# Reading an antibody interface on DinB, side chain by side chain

The starting design is an antibody Fv modelled against the bacterial damage-inducible protein DinB, and it sits across a loop and the helices beside it. All structures and binding outcomes here are computed predictions, with no affinity measurements behind them.

Target sequence: MTPSFDSWLAELDREAATTRRVLERVPGSRLGWKPHAKSMSLGQLGLHVATIPGAVARFLLKDGLDIDGVSLEQPAAQSASELLPAAVMRSIMLNHWYHHRGQLSVYLRLLEIPVPSIYGPSADENPFAS

Starting design: VH: QVQLQESGPGLVKPSETLSLTCTVSGGSVSGSDLSWIRQPPGKGLEWIGYIIKGGSTSYNPSLKSRVTISVDTAKNQFSLNLNSVTAADTAVYYCARVTYKIDKNGRYVPDDVVWGQGTPVTVSS VL: DIVMTQSPLSLPVTPGEPASMSCRSSQSLQYLFAPIPLDWYLQKPGQSPQLLIYLVSNRASGVSDRFSGSGSGTNFTLKISRVEAEDVGVYYCMQDLNNTVTFGPGTKVDIK

This is the structural model for those sequences.
Amino acid sequence: MTPSFDSWLAELDREAATTRRVLERVPGSRLGWKPHAKSMSLGQLGLHVATIPGAVARFLLKDGLDIDGVSLEQPAAQSASELLPAAVMRSIMLNHWYHHRGQLSVYLRLLEIPVPSIYGPSADENPFAS
Amino acid sequence: QVQLQESGPGLVKPSETLSLTCTVSGGSVSGSDLSWIRQPPGKGLEWIGYIIKGGSTSYNPSLKSRVTISVDTAKNQFSLNLNSVTAADTAVYYCARVTYKIDKNGRYVPDDVVWGQGTPVTVSS
Amino acid sequence: DIVMTQSPLSLPVTPGEPASMSCRSSQSLQYLFAPIPLDWYLQKPGQSPQLLIYLVSNRASGVSDRFSGSGSGTNFTLKISRVEAEDVGVYYCMQDLNNTVTFGPGTKVDIK
């Protein structure tokens, strides 16, 4: 079953709001910090996470406008075309974004910066506590 | 109230190591950014380096080869070692401590910023 | 390696009048949603530096509302709405972007 345009947009809006709360914790004074010489710096990772929502939005708008023009396999031409864009959206776009956001939360932890709640409480923030 | 006090020799001979200690009272060195800054006579402020919360160090590139900053959590102190001093290292040396908080907008911002009173150091034969 | 400059280097003032000074960075201090790490310090004669303004525009505790900060990008301003004799000293801007701290050369404020 292929998710609707509205369901992708709703996911993007929710996850962008969550992502903004994580990005707001990144201080300008720590941008050069790396957990390892082979890792992105905090500044590089933050920027990477911040730019993915725009790429996702452009893909959704192009896909909604040109979806019939993009077909890589055509056993049932519309079905294969729809499955491939959905797989790209899920794996390359959204899961990739969440993967890097998860890395960013570990960077915050290693820098001893309080980590906001994402999908539930963190050690620093419990949105369900009263 | 958090207070910081620098201590160490006021006179150091050229080529020797300058060693200073900052003692923190009323607060902890743990979980803080801990800095050293200096001011040569009649001149402006120069950052030497800091240990950030979490333990990473960063040093002024012009001093990096000669500087070590370290923390002794048991004594609630942090220290500066500056190797191979010359007359150019004559200055008042300050220590400073910064803590942080999350503001109402979710941003990581300074909370408490305290400097020591400074200790003059002269490098002379 | 961000260079900070300040203007003027010397600022004679008359008590009761406004005063203004500027600070420029060699590159933008802005990063995403982070507050801009630009602070102002006052060093009064014979004293250690004291924080006046942090993150461009926030007054430190106990600092008079006569002091205000503003700016963005590479250009920052500190204003004193009504100068008092106790405002004499050297005003330093300081940046802390990207793990490296630099101070400006200072603006020396003296009574005229």

Numbering runs sequentially along each chain. CDR-L1 lies against the target helices carrying R20 to E24 and G43 to A50, while CDR-L3 follows the target loop from G28 to W33. Heavy-chain D33 forms a salt bridge with target R30, and CDR-H2 and CDR-H3 reach a second target loop, E112 to P114. Each step is made on, and compared with, the best design so far, which I call the template.

## The light-chain loops

Step 1 combines light-chain N98D and N99G, and the pair is predicted to harm binding. D98 keeps the asparagine's contacts with target G28, L31 and G32. G99 keeps the backbone hydrogen bond to target S29, but loses the packing on R30 and G32 and the hydrogen bonds to the G32 and W33 backbone. Either those losses or a new charge near backbone carbonyls could be responsible. The template stays.

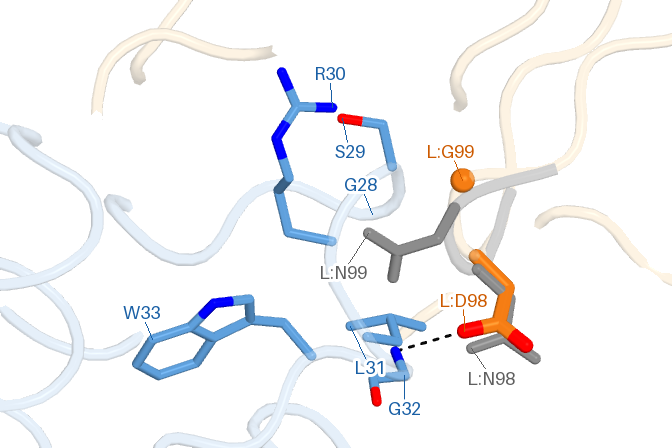
Light-chain N98D and N99G beside target G28 to W33, with old side chains in gray, new ones in orange and target residues in blue. Dashes in these pictures mark polar contacts in a single prediction; only those that persist from model to model count as bonds in the text.

Step 2 is light-chain F33I, and there is reason to expect binding that is neither stronger nor weaker. Phenylalanine lies against target R20, L23 and E24, and isoleucine still covers L23 and E24. A smaller hydrophobic group seems adequate for this surface, presumably made of leucine and the aliphatic stems of charged residues. The replacement is not adopted here.

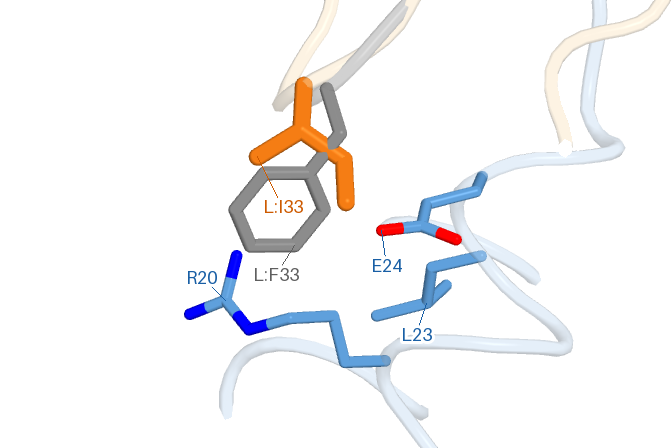
Light-chain F33I beside target R20, L23 and E24.

Step 3 pairs heavy-chain I102Q with light-chain F33K, and predicted complex formation suffers a large loss. No reliable pose emerges, so there are no new contacts to read. In the template, I102 rests on target R25 and P114, and F33 on the helix around target L23. Making both polar may remove too much hydrophobic packing, though their shares cannot be separated. Both are dropped.

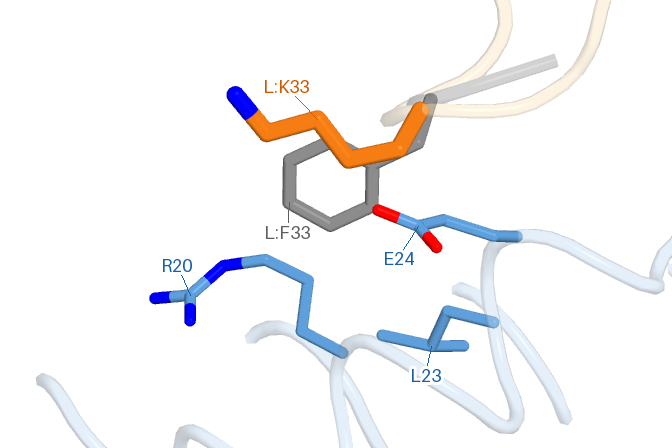
Light-chain F33K with target R20, L23 and E24.

## CDR-H3 and the neighbouring light-chain loops

In step 4, with heavy-chain Y108L and light-chain D96N, the predicted affinity holds steady. Leucine keeps target P27 but lacks the tyrosine's reach to I113 and P114, while N96 touches target S29 just as aspartate does. Heavy-chain contacts with target R25 disappear, but heavy-chain K53 gains a salt bridge to target E112 and heavy-chain R107 a hydrogen bond to the target E24 backbone. These shifts may cancel out. The template is unchanged.

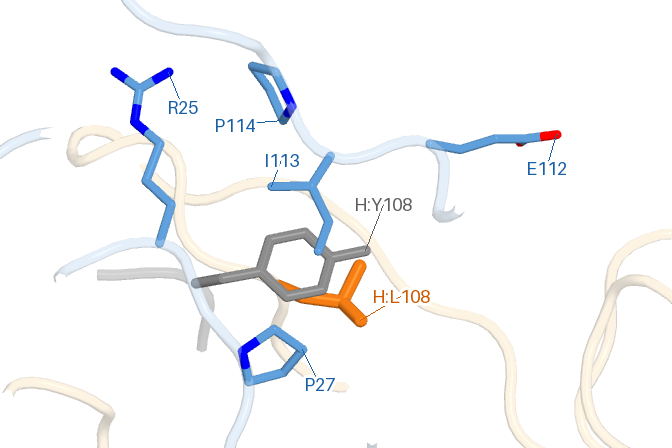
Heavy-chain Y108L among target R25, P27 and E112 to P114.

Step 5 brings heavy-chain Y108W together with light-chain F33I, and the modelled variant associates more readily than the template. Tryptophan keeps target P27 and I113 and trades P114 for R30, while I33 covers target R20, L23 and E24. A broad indole ring suits both proline and arginine as a packing partner. Since F33I alone is neutral, the tryptophan is the likelier source of the gain, although it is not tested by itself. Both replacements enter the template.

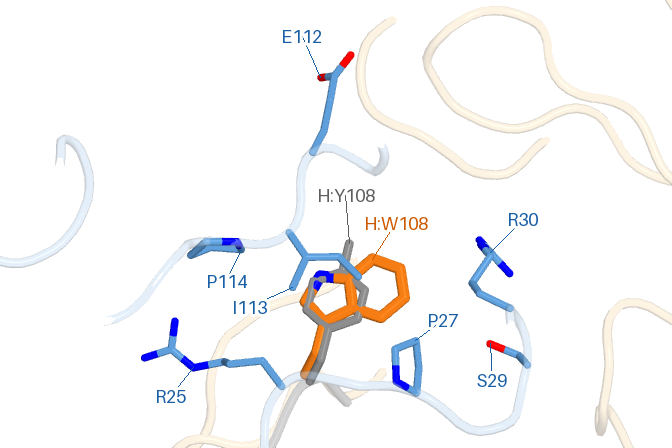
Heavy-chain Y108W among target P27, R30, I113 and P114.

Step 6, heavy-chain G106Y with light-chain Y31E, is predicted to be very harmful to binding. Y106 preserves the glycine's backbone hydrogen bond to target R25. The larger change is at light-chain Y31, which packs on target V26, L31 and G43 and hydrogen-bonds to the backbone of G43 and L47. Glutamate retains only the L31 contact, and light-chain I33 slides off target L23 and E24. A carboxylate probably fits this largely nonpolar site badly, though the added heavy-chain bulk may also contribute. Neither is kept.

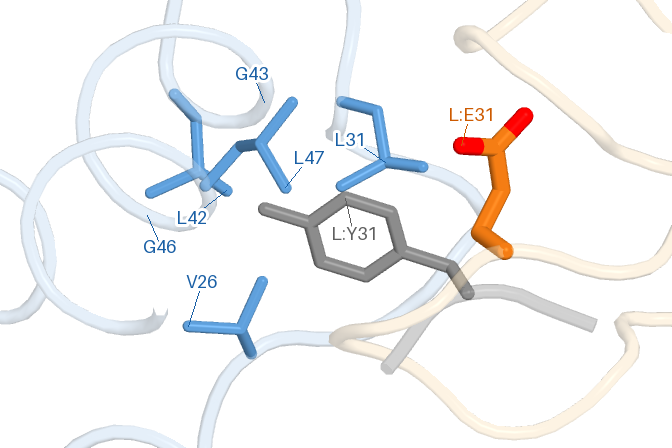
Light-chain Y31E with target V26, L31, G43 and L47.

Step 7 makes light-chain Y31F and I33F, and binding is expected to be weaker. F31 preserves the packing on target V26, L31 and G43 but, lacking a hydroxyl, loses the hydrogen bonds to the G43 and L47 backbone. F33 touches the same target residues as isoleucine. Given the neutral exchange in step 2, the missing hydroxyl is the more plausible cause. The template stands.

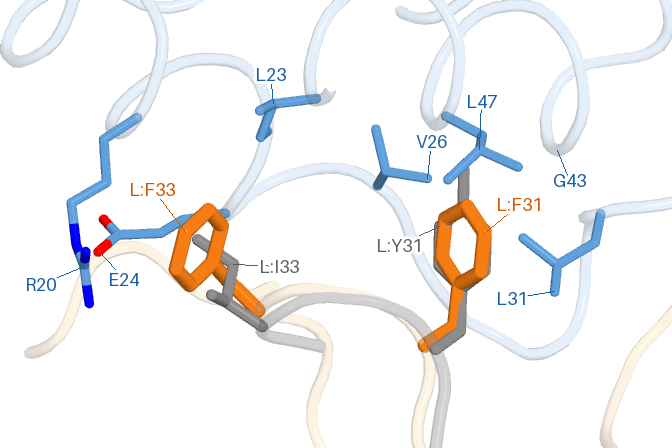
Light-chain Y31F and I33F with target R20, L23, E24, V26, L31, G43 and L47.

## Around CDR-H2

Step 8 combines heavy-chain Y50K and I52S, with a large predicted loss in complex formation. In the template, Y50 hydrogen-bonds to the target S29 backbone and I52 packs on target R30, whereas lysine and serine only graze those partners. The heavy-chain D33 salt bridge also goes, as does the packing of heavy-chain W108 on target P27 and R30. My inference is that a positive charge nearby and less hydrophobic support together unsettle the arginine's site. Both are discarded.

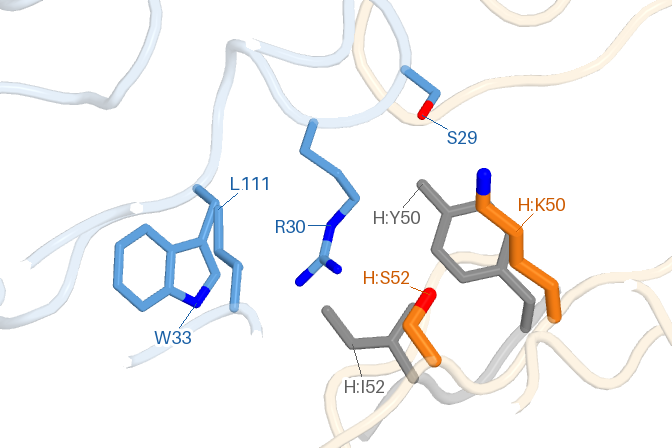
Heavy-chain I52S and Y50K near target S29, R30, W33 and L111.

Step 9 is heavy-chain K53P alone, and the predicted affinity improves. Lysine packs on target E112 and, in this template, forms a salt bridge with it. Proline keeps only the packing, so the contacts do not explain the gain. Proline may steady the loop, and an exposed salt bridge is often worth little in water. P53 joins the template.

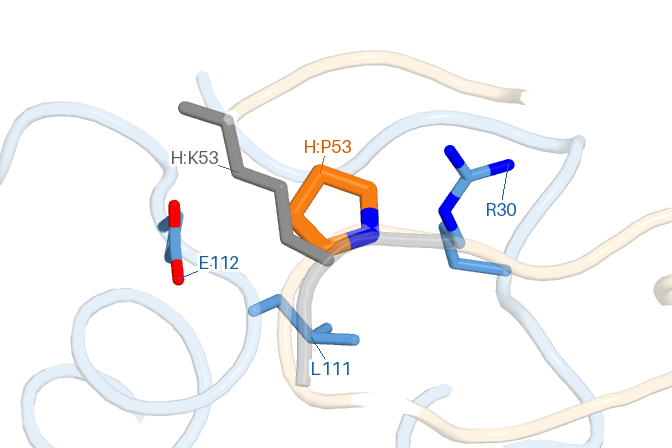
Heavy-chain K53P near target R30, L111 and E112.

In step 10, heavy-chain S56N with light-chain N99G, the variant is modelled to associate about as readily as the template. N56 packs on target W33, where serine makes a hydrogen bond. G99 again keeps only its backbone bond to target S29, giving up the asparagine's contacts from R30 to W33. Those contacts therefore look dispensable, which casts some suspicion on N98D in step 1. The pair is not carried forward.

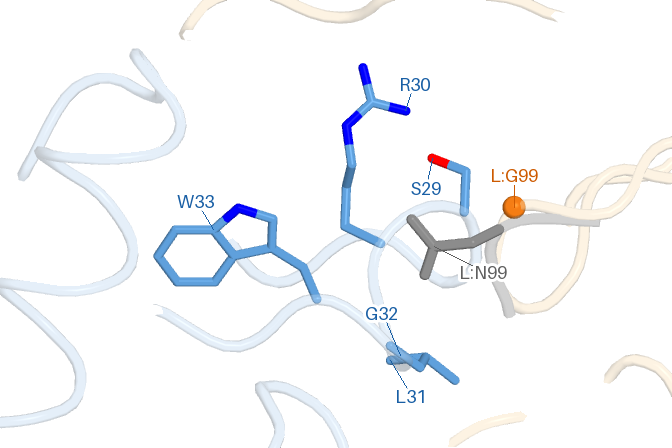
Light-chain N99G along target S29 to W33.

Step 11, heavy-chain G54Y with light-chain I33V, is predicted to be detrimental. Tyrosine adds packing and a hydrogen bond at target E112, which glycine hardly reaches, and valine matches the isoleucine's contacts with target L23 and E24. However, heavy-chain S56 loses its hydrogen bond to target W33, heavy-chain R107 leaves target E24, and heavy-chain W108 leaves target R30. A local gain may be costing fit elsewhere, though either replacement could be the cause. The template is retained.

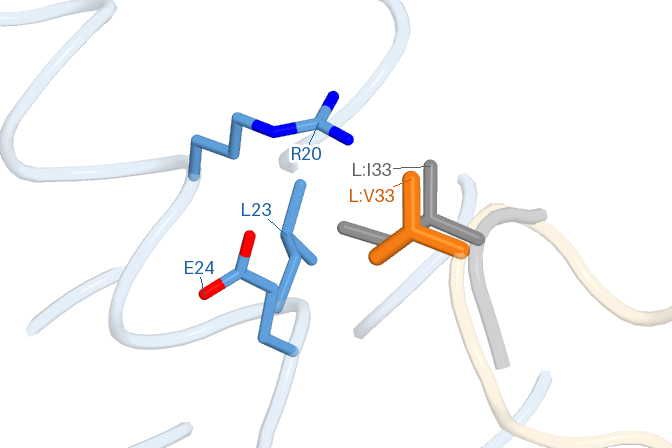
Light-chain I33V beside target R20, L23 and E24.

## Where the heavy-chain and light-chain loops meet the target

Step 12 pairs heavy-chain R107F with light-chain N99G, and there is reason to expect stronger binding. Phenylalanine packs on target E24 as arginine does. G99 again keeps just its backbone bond to target S29, while heavy-chain Y50 loses its own bond to that residue. Nothing in these contacts accounts for the gain. N99G brings no benefit in its earlier pairings, which points tentatively to the aromatic ring. Both go into the template.

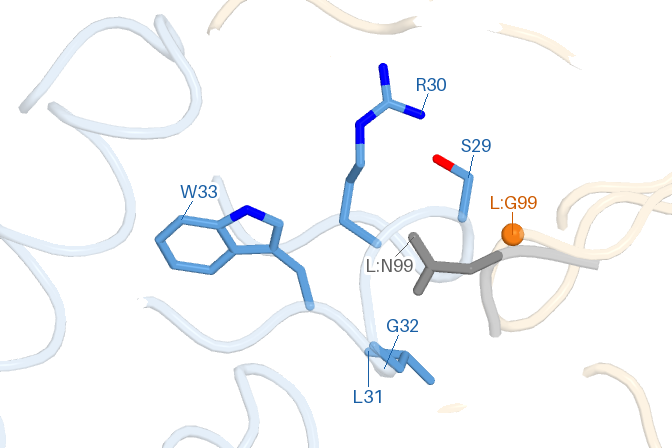
Light-chain N99G next to target S29, R30, L31, G32 and W33.

Step 13 makes heavy-chain D33N and light-chain N98S, and predicted complex formation falls sharply. The model finds no trustworthy placement for this variant. Neutral asparagine cannot reproduce the D33 salt bridge with target R30, and serine may be too short to replace N98 against target L31 and G32. Either could matter, and both are set aside.

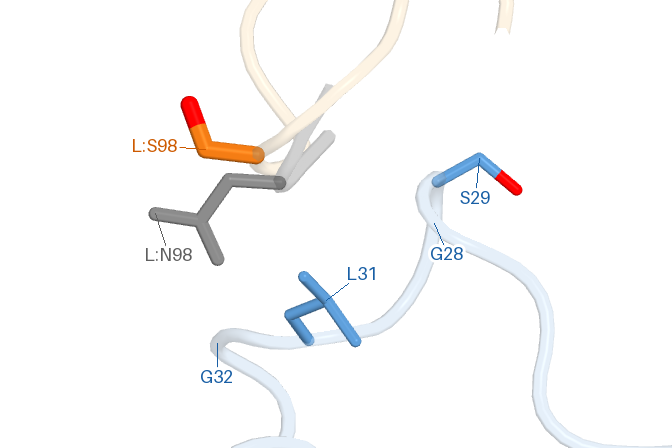
Light-chain N98S near target G28, S29, L31 and G32, with the variant laid onto the earlier design's pose.

For the step 14 variant, heavy-chain I102Q with light-chain I33E, the predicted affinity declines steeply. Here too the pose is too uncertain to read. As in step 3, hydrophobic residues facing target R25 and P114 and the helix around target L23 turn polar together. Opposite charges at light-chain position 33 fare similarly, but both variants carry I102Q, so the blame remains unassigned. The template stays.

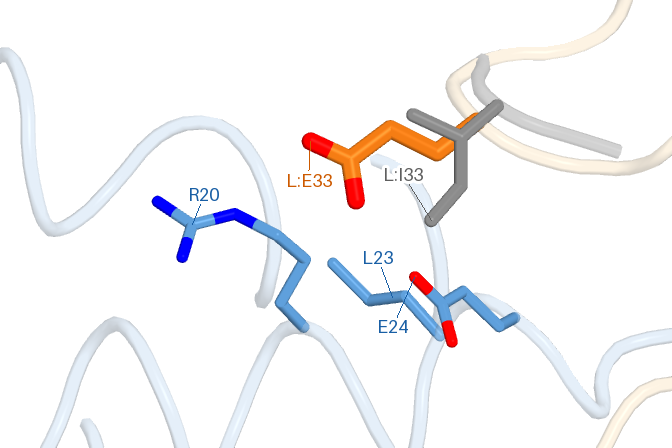
Light-chain I33E with target R20, L23 and E24.

Step 15 combines heavy-chain G31Y and light-chain L97Y, and the modelled variant associates far less readily than the template. Originally the glycine just brushes target E112 and the leucine packs on target G28. Neither tyrosine finds a consistent contact, and the pose shifts, taking heavy-chain W108 off target R30 and light-chain Y31 off target V26. One or both rings may be too bulky for the original fit. Neither is adopted.

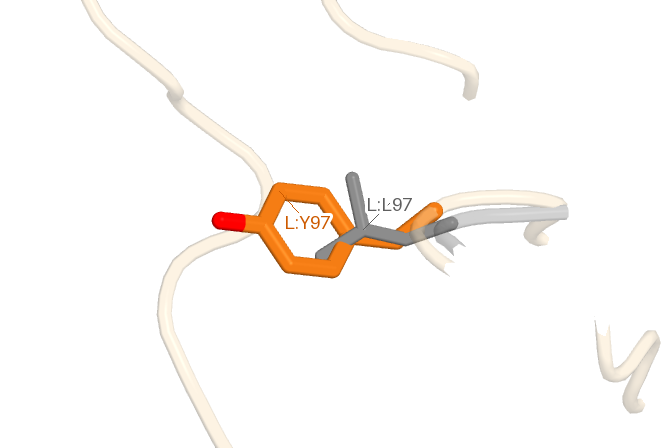
Light-chain L97Y, with the old binder laid onto the new pose and no target residue close enough to draw.

## The complete interface

The best design is the template from step 12, carrying heavy-chain K53P, R107F and Y108W with light-chain F33I and N99G. It is predicted to bind far better than the starting design, and its interface is modelled with confidence.

Final design: VH: QVQLQESGPGLVKPSETLSLTCTVSGGSVSGSDLSWIRQPPGKGLEWIGYIIPGGSTSYNPSLKSRVTISVDTAKNQFSLNLNSVTAADTAVYYCARVTYKIDKNGFWVPDDVVWGQGTPVTVSS VL: DIVMTQSPLSLPVTPGEPASMSCRSSQSLQYLIAPIPLDWYLQKPGQSPQLLIYLVSNRASGVSDRFSGSGSGTNFTLKISRVEAEDVGVYYCMQDLNGTVTFGPGTKVDIK

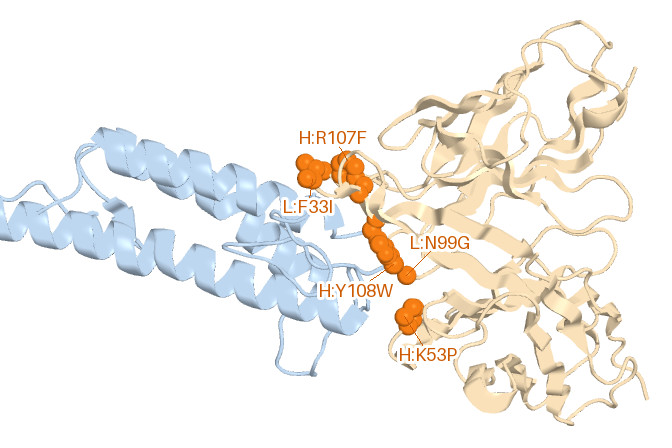
The whole final complex, with the target in pale blue, the binder in pale orange and side chains that differ from the start as orange spheres.

## What DinB wants from a binder

The predictions favor enclosing target R30 with an acid at heavy-chain 33, a hydrophobic side chain at heavy-chain 52 and tryptophan at heavy-chain 108, which also covers target P27 and I113. Nearby, they favor proline at heavy-chain 53 and, less certainly, phenylalanine at heavy-chain 107.

On the helical side, they favor tyrosine at light-chain 31, whose ring packs while its hydroxyl reaches the target backbone, and isoleucine or phenylalanine at light-chain 33. Heavy-chain I102 and light-chain N98 look worth keeping, whereas light-chain 99 can manage with a backbone contact alone.

The things to avoid, judging from paired replacements, are polar or charged groups at the hydrophobic contacts, lost acidity or added positive charge beside target R30, and bulky rings at heavy-chain 31, 54 and 106 or light-chain 97. Overall, the predictions favor a well-seated interface over extra contacts at any one position.